Engineer: The target is the sulfopyruvate decarboxylase alpha subunit: MTDVDTATTRSAAIVDRLRAGGVGLAAYLPDSWLSPLIGEVVADPSILDVRVTREDDAVAIAGGSALMGLRSAVLCQNAGVLLSANVLAAFAHHHELPLVVVAAARGGAEDGFYYQMYKGQVTAGVAAAAGLTVHHVDGPADDWLFEKASEQAWLLRRPVVLLCSRRALLGEPV

The starting antibody Fv, each chain numbered sequentially, is: VH: EVQLVESGGGLVQPGGSLRLSCAASEFTVDDFRMSWVRQAPGKGLEWVSVIFIAGDTNYADSVKGRFTISRDSSKNTLYLQMNSLRAEDTAVYYCARMLYTGIFVYWGQGTLVTVSS VL: DIQMTQPPSPLFASVGDRVTITCRASQSIRNRLAWYQQKPGKAPKLLIYKADTLNSGVPSRFSGSGSETEFTLTISSLQPDDFATYYCQQGNSMQLTFGQGTKVEIK

Modelled complex:
């Protein structure tokens, strides 16, 4: 199995789990770790895909869908959680709007660029301080979280954040 | 190498039941989307059903309510339970592994089901 | 359901010919089209997916093109091994459908 086939297999598993959890809309921004997953979302006819240029627009669309009873996911890198922290906190504490954020967890030990490092250090803490439930997804054994996160968001009436490793999104290097 | 081996086909009377099996090797059936596709003698291909990675299912309208797709991870086997069989269900039934939505990459050799009095 | 229409069978051709097989969808399926080859007594074999992407191990004489509702499979120089039936198939809806098939026969 090539690296492309592995990433496609991981992405199919994630999309099938999101759909089984009731997700019918996915708002997304491009990211190199998310590109295969975005491809599978766009390929799934049961999920309305919405490409945006700003993370807070993705969050607003997902919040709007929640008002209509439609479960939704935002696909962005962890910087998108930081950039949208104010809107996500308002959803958690004021509007009670559930959604799932599937975030590529950039800035971990595997990132060699200084600019990425602070994101790895602060994202989970900022999300928790905003009153959001945060889960770490580190590989296939955690895939159940993609299915259950939307249920959890709807029970809590607030956003749930999944911080996903490269291994979770793309699989092990071959 | 990925292999899919169907079994359980045979002759059955209208209204009868039959269970098809598809034994998989070199991969775990739960990790992939799996489908049944059939082909009536001398006719084209017809998709029958899919089981997705999360375990949810979908069916062609022609078999909905009569056929049930399932899997058993302990035996690494896909099943098709066929009830209330009709003459138009006569076909070779193929098990297929999907790459992503709507793409059948690996196929078994097929098993013949004949529904006749 | 999305109806997939292929030319009537058979399509007669000689070794060395450039062969084109068309496939029309009843509504837009974007690029979610696959092509399969099937020989008598054998399971189908995936040739092309995403309308134009060649599956691993498929000879480069096969190519695909098109989008939305109009698609084409091309065999640039027909070989003896290429006499078979060809099916298009859409993956854009939850009800997956195939064309009726186009059999390529020796002239």

Analyst: All structures and binding effects here are computed, not measured.

Engineer: Heavy-chain Y100, in CDR-H3, rests against target T8 and E40. Tell me if Y100W compromises binding.

Analyst: Yes, predicted binding is compromised. Tryptophan only grazes E40, and light-chain R30 loses its hydrogen bond to the target's V42 backbone. The larger ring probably fits poorly.

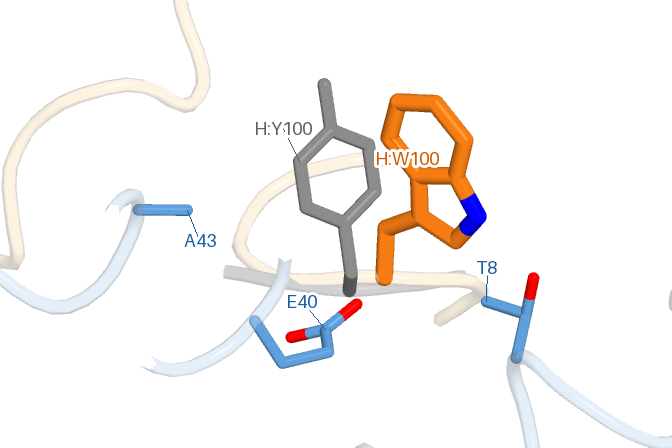
Heavy-chain Y100W, with the old side chain gray, the new one orange, and target T8, E40 and A43 blue. Here and below, any dashes link polar atoms that lie close in one sampled model; the text follows the consensus of the predictions, so the two can differ.

Engineer: Heavy-chain F52, in CDR-H2, lies against target D16 and R19. How would you describe the impact of F52I?

Analyst: Strongly negative in the prediction, with no reliable binding position. Branched isoleucine may be unable to replace the flat ring against those side chains.

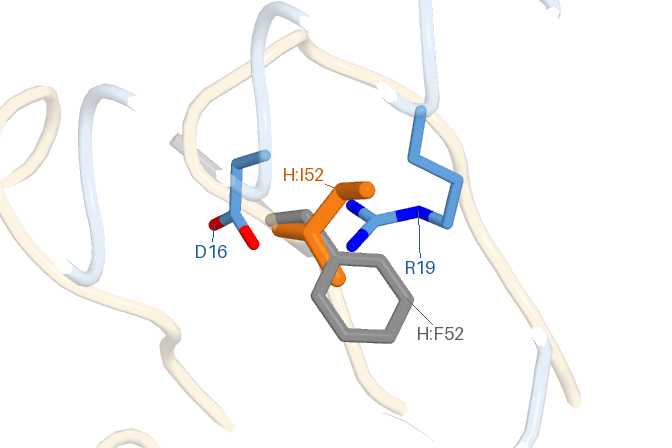
Heavy-chain F52I, overlaid on the earlier pose, with target D16 and R19.

Engineer: Nearby, heavy-chain A54 touches target D16 and R17. A54L: good idea or bad idea?

Analyst: Bad idea; predicted binding drops sharply. The antibody's placement becomes uncertain, perhaps because leucine needs too much room.

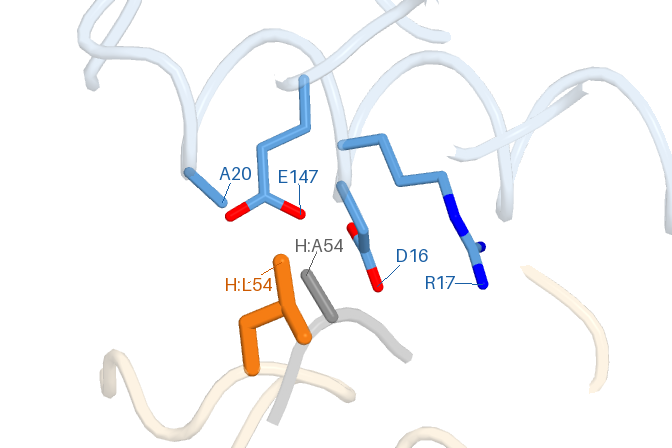
Heavy-chain A54L beside target D16, R17 and A20.

Engineer: Heavy-chain R97, in CDR-H3, has no consistent target contact. Could R97H weaken the interaction?

Analyst: Unlikely; it is predicted to strengthen it, so this becomes the template for further swaps. Histidine only brushes target V4, but heavy-chain L99 now meets V4, heavy-chain T101 meets target P45, and light-chain R30 forms a salt bridge with target D49. The benefit may be indirect.

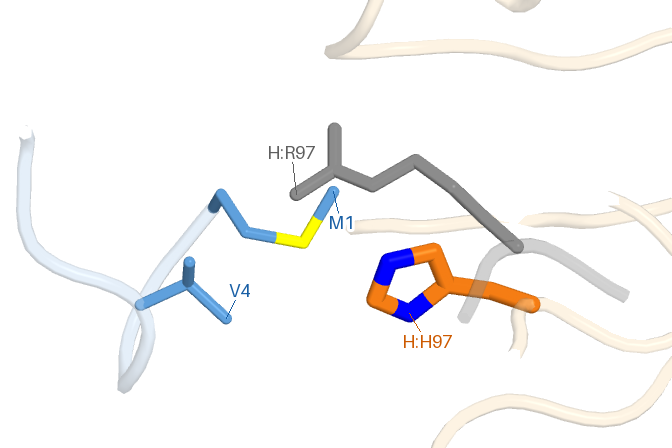
Heavy-chain R97H near target M1 and V4.

Engineer: Heavy-chain T101, in CDR-H3, now touches target P45. Rate T101R: helps, hurts, or neutral?

Analyst: Hurts, as modelled. Arginine reaches target D44 and P45, but heavy-chain L99 leaves target V4 and light-chain M94 leaves P45. Those losses may outweigh the gain.

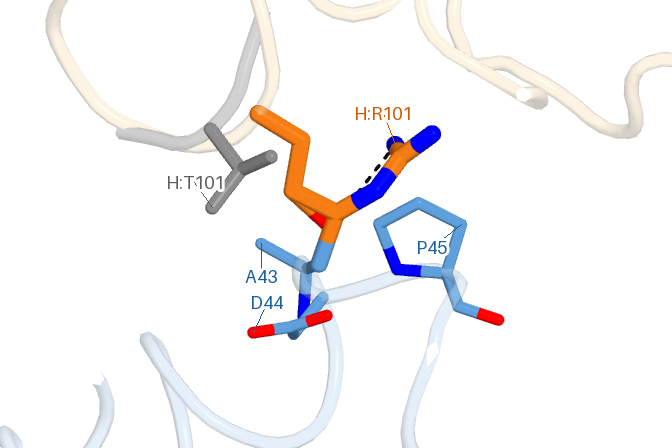
Heavy-chain T101R with target A43, D44 and P45.

Engineer: Heavy-chain R33, in CDR-H1, touches target A12, forms salt bridges with D16 and E40, and sits near the target's positive R19. Tell me plainly whether R33A helps or harms.

Analyst: It greatly harms predicted binding. No dependable pose emerges, probably because alanine cannot pair with either acid.

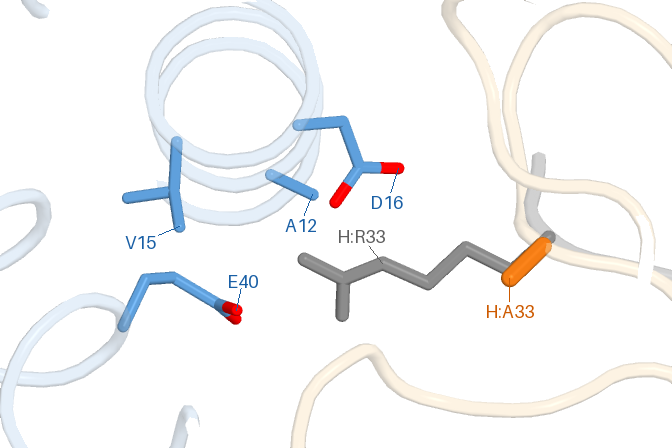
Heavy-chain R33A, overlaid on the earlier pose, with target A12, D16 and E40.

Engineer: Back to heavy-chain T101, against target P45. Does T101S compromise binding?

Analyst: Yes, computed binding weakens. Serine merely skims target A43, D44 and P45, suggesting that threonine's methyl group provides useful packing.

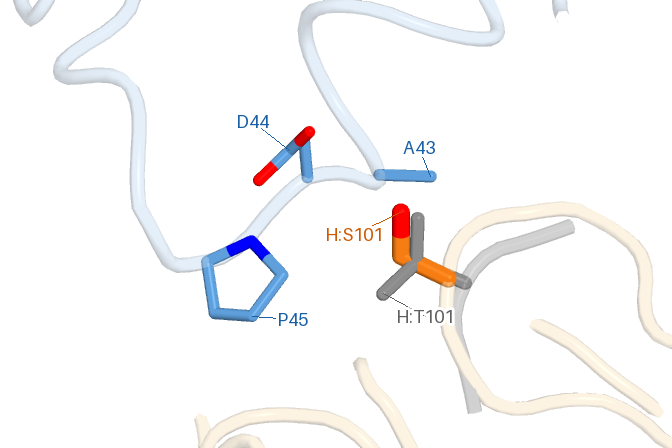
Heavy-chain T101S with target A43, D44 and P45.

Engineer: Light-chain M94, in CDR-L3, also touches target P45. What is the impact of M94P?

Analyst: Negligible, by prediction, so the template stays. Proline keeps that contact, which may suffice, although heavy-chain Y100 loses target E40.

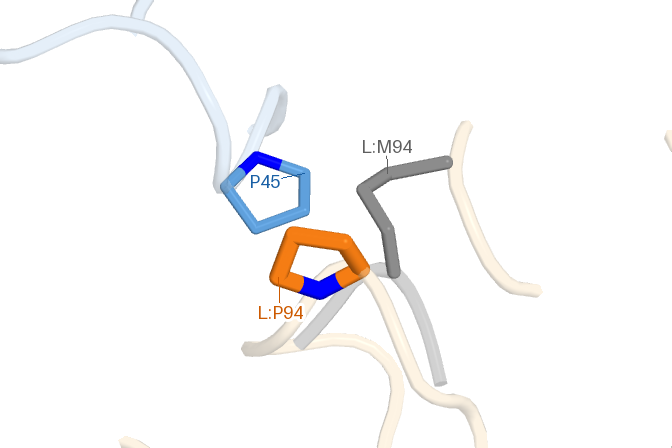
Light-chain M94P beside target P45.

Engineer: Heavy-chain R33 pairs with target D16 and E40. Is R33K a good idea or a bad one?

Analyst: Bad; expected binding falls steeply, without a convincing pose. Charge alone seems insufficient: lysine lacks the reach and broad hydrogen-bonding tip that may let arginine span both acids.

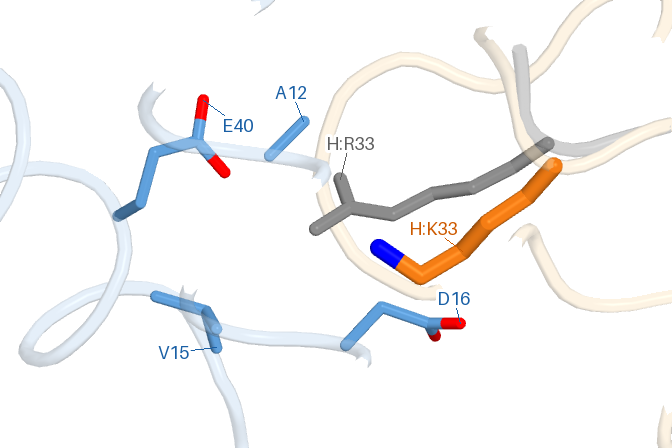
Heavy-chain R33K with target A12, D16 and E40.

Engineer: Could heavy-chain T101Y, at the contact with target P45, weaken the interaction?

Analyst: Unlikely; modelled binding is much stronger, and this becomes the template. Tyrosine still touches P45, while heavy-chain R33 no longer sits near the like-charged target R19. Aromatic rings often stack well on proline, which may contribute, though the contacts hardly explain so large a gain.

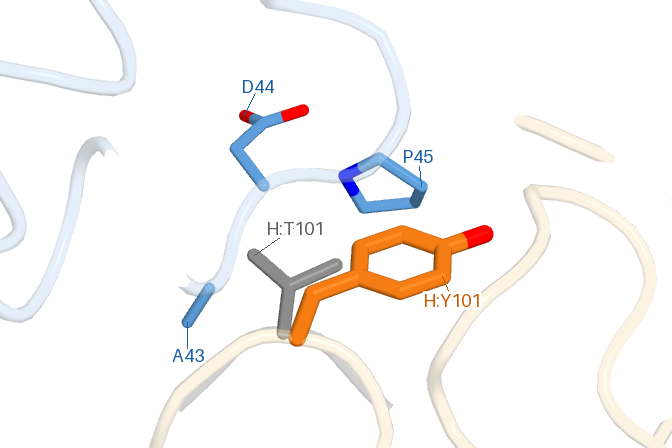
Heavy-chain T101Y with target A43, D44 and P45.

Engineer: Heavy-chain Y101 touches target P45, and light-chain R32, in CDR-L1, contacts target V42 and hydrogen-bonds to its backbone. Rate heavy-chain Y101R/light-chain R32M.

Analyst: The pair hurts predicted binding badly. Both new residues touch target A43, and R101 trades P45 for a hydrogen bond to the target's G39 backbone. Among other shifts, light-chain R30 loses its bridge to target D49. Losing the ring may matter, but neither swap is isolated.

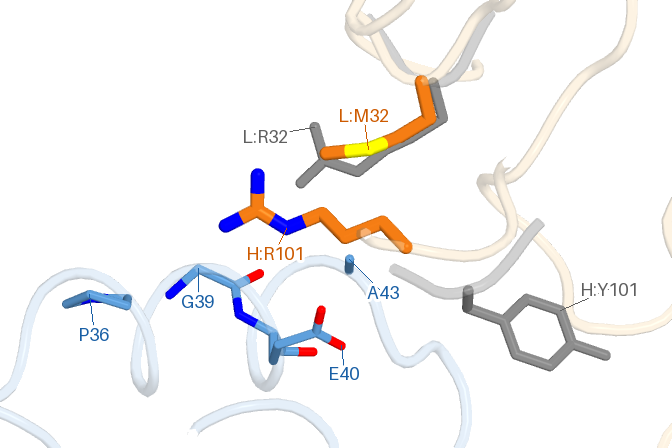
Heavy-chain Y101R/light-chain R32M, the old binder overlaid on the new pose, with target G39 and A43.

Engineer: Light-chain N55, in CDR-L2, touches target T2. Plainly, does N55L help or harm?

Analyst: Neither, as computed, so the template stays. Leucine finds no lasting contact, suggesting this position contributes little. Heavy-chain F32 gains target T9, while light-chain R30 loses its bridge to target D49.

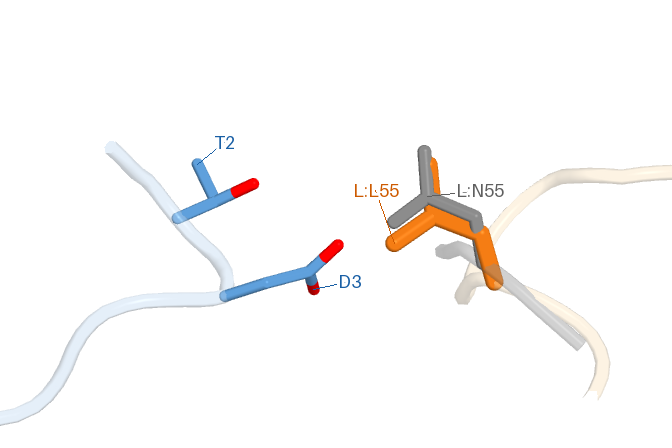
Light-chain N55L near target T2 and D3.

Engineer: In CDR-H3, heavy-chain H97 brushes target V4, and heavy-chain V105 touches target T2. Tell me if H97R/V105D compromises binding.

Analyst: It doesn't; predicted binding strengthens, and both swaps enter the template. The restored arginine now forms a salt bridge with target D3, although D105 sits near that same acid. Heavy-chain V2 and F32 gain target D3 and T9 respectively, while heavy-chain A54 loses target D16. The gains plausibly outweigh the repulsion, but neither swap can take sole credit.

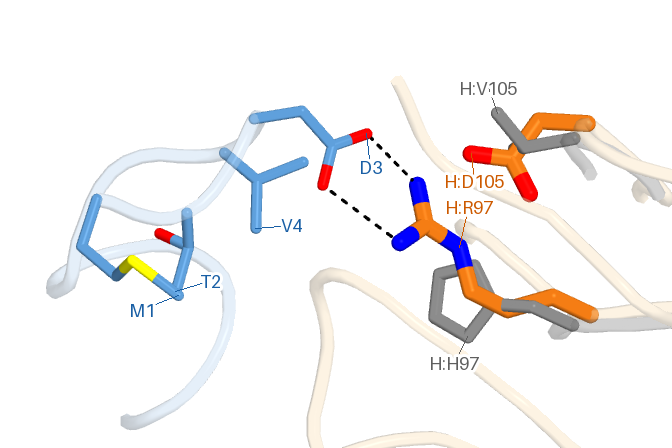
Heavy-chain H97R/V105D with target T2, D3 and V4.

Engineer: Heavy-chain R33 still bridges target D16 and E40. How would you describe the impact of R33N?

Analyst: Severely negative in the prediction, leaving the pose unresolved. Asparagine, short and neutral, presumably cannot link the acids.

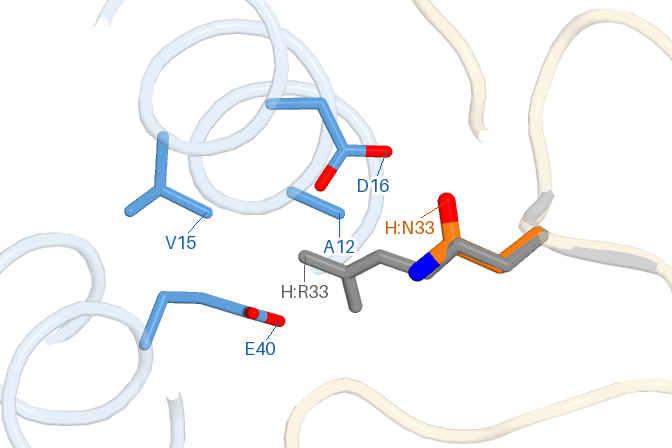
Heavy-chain R33N, overlaid on the earlier pose, with target A12, D16 and E40.

Engineer: Alongside those bridges, heavy-chain Y100 touches target E40 and A43. Heavy-chain R33G/Y100A: good idea or bad?

Analyst: Bad; modelled binding plunges, with no trustworthy placement. Losing R33 could explain that alone, so the cost of Y100A is unknown.

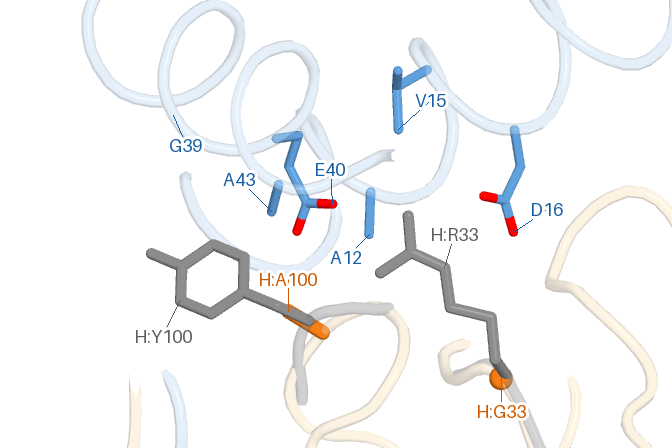
Heavy-chain R33G/Y100A, overlaid on the earlier pose, with target D16, E40 and A43.

Engineer: Light-chain R32 hydrogen-bonds to the target's V42 backbone and now touches P45. Could R32L weaken the interaction?

Analyst: Unlikely; it is expected to stay similar, and the template is unchanged. Leucine settles against target A43 instead, so the hydrogen bond appears dispensable.

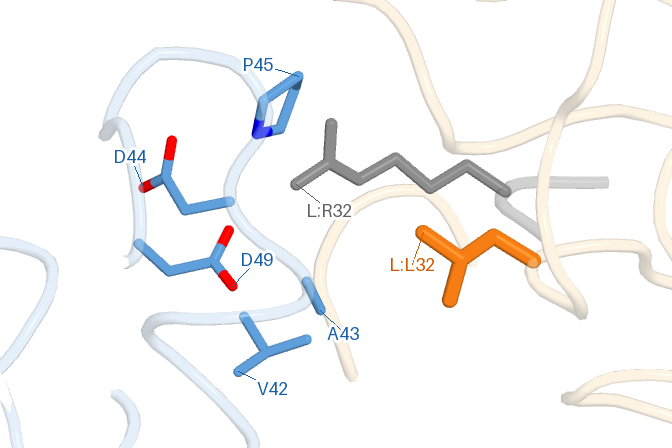
Light-chain R32L with target V42, A43 and P45.

Engineer: Heavy-chain Y101 still rests on target P45. Rate Y101P.

Analyst: Neutral, by prediction, so the template keeps tyrosine. Proline touches target D44 and P45, suggesting that a ring can serve here without being aromatic.

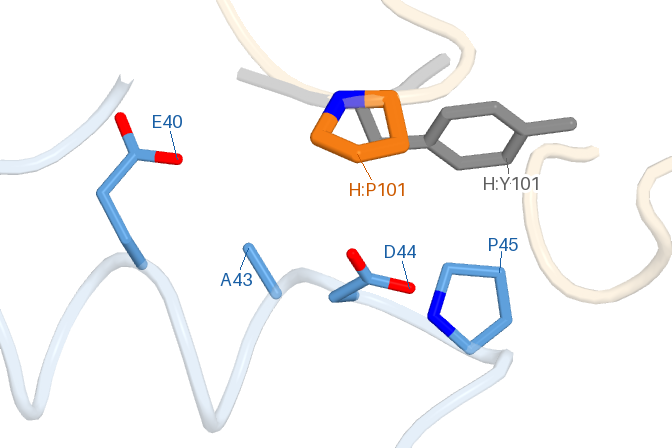
Heavy-chain Y101P with target A43, D44 and P45.

Engineer: Which design comes out best?

Analyst: The one carrying heavy-chain T101Y/V105D, with position 97 back at arginine. It is predicted to bind far better than the start, through a confidently modelled interface: VH: EVQLVESGGGLVQPGGSLRLSCAASEFTVDDFRMSWVRQAPGKGLEWVSVIFIAGDTNYADSVKGRFTISRDSSKNTLYLQMNSLRAEDTAVYYCARMLYYGIFDYWGQGTLVTVSS VL: DIQMTQPPSPLFASVGDRVTITCRASQSIRNRLAWYQQKPGKAPKLLIYKADTLNSGVPSRFSGSGSETEFTLTISSLQPDDFATYYCQQGNSMQLTFGQGTKVEIK

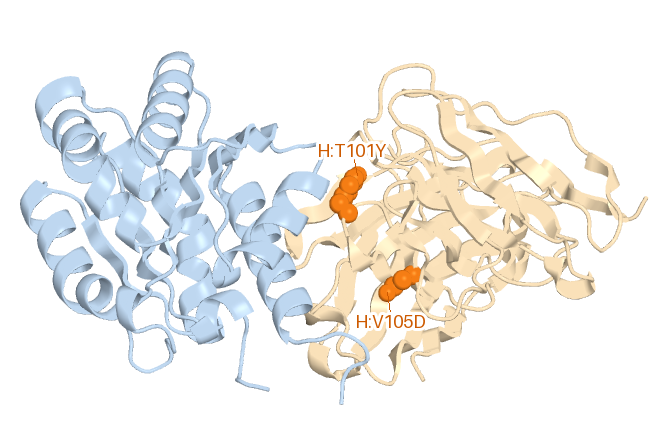
The final complex, target pale blue and binder pale orange, with heavy-chain Y101 and D105 as orange spheres.

Engineer: What does this target want from a binder?

Analyst: The predictions favor arginine at heavy-chain 33, bridging the target's helical D16 and E40. Alanine, asparagine and even lysine fare far worse. Nearby, they favor flat heavy-chain F52 over isoleucine and small A54 over leucine. Heavy-chain I53 and D56 contact target D16 and R19 respectively, though no trial tests them.

In heavy-chain CDR-H3, they favor tyrosine over tryptophan at 100, and tyrosine or proline at 101 against target P45, where serine and arginine are best avoided. Heavy-chain R97 and D105 are favored together, with the arginine reaching target D3. Light-chain 32, 55 and 94 each tolerate a nonpolar swap without predicted gain, so the clearest demands fall on the heavy chain.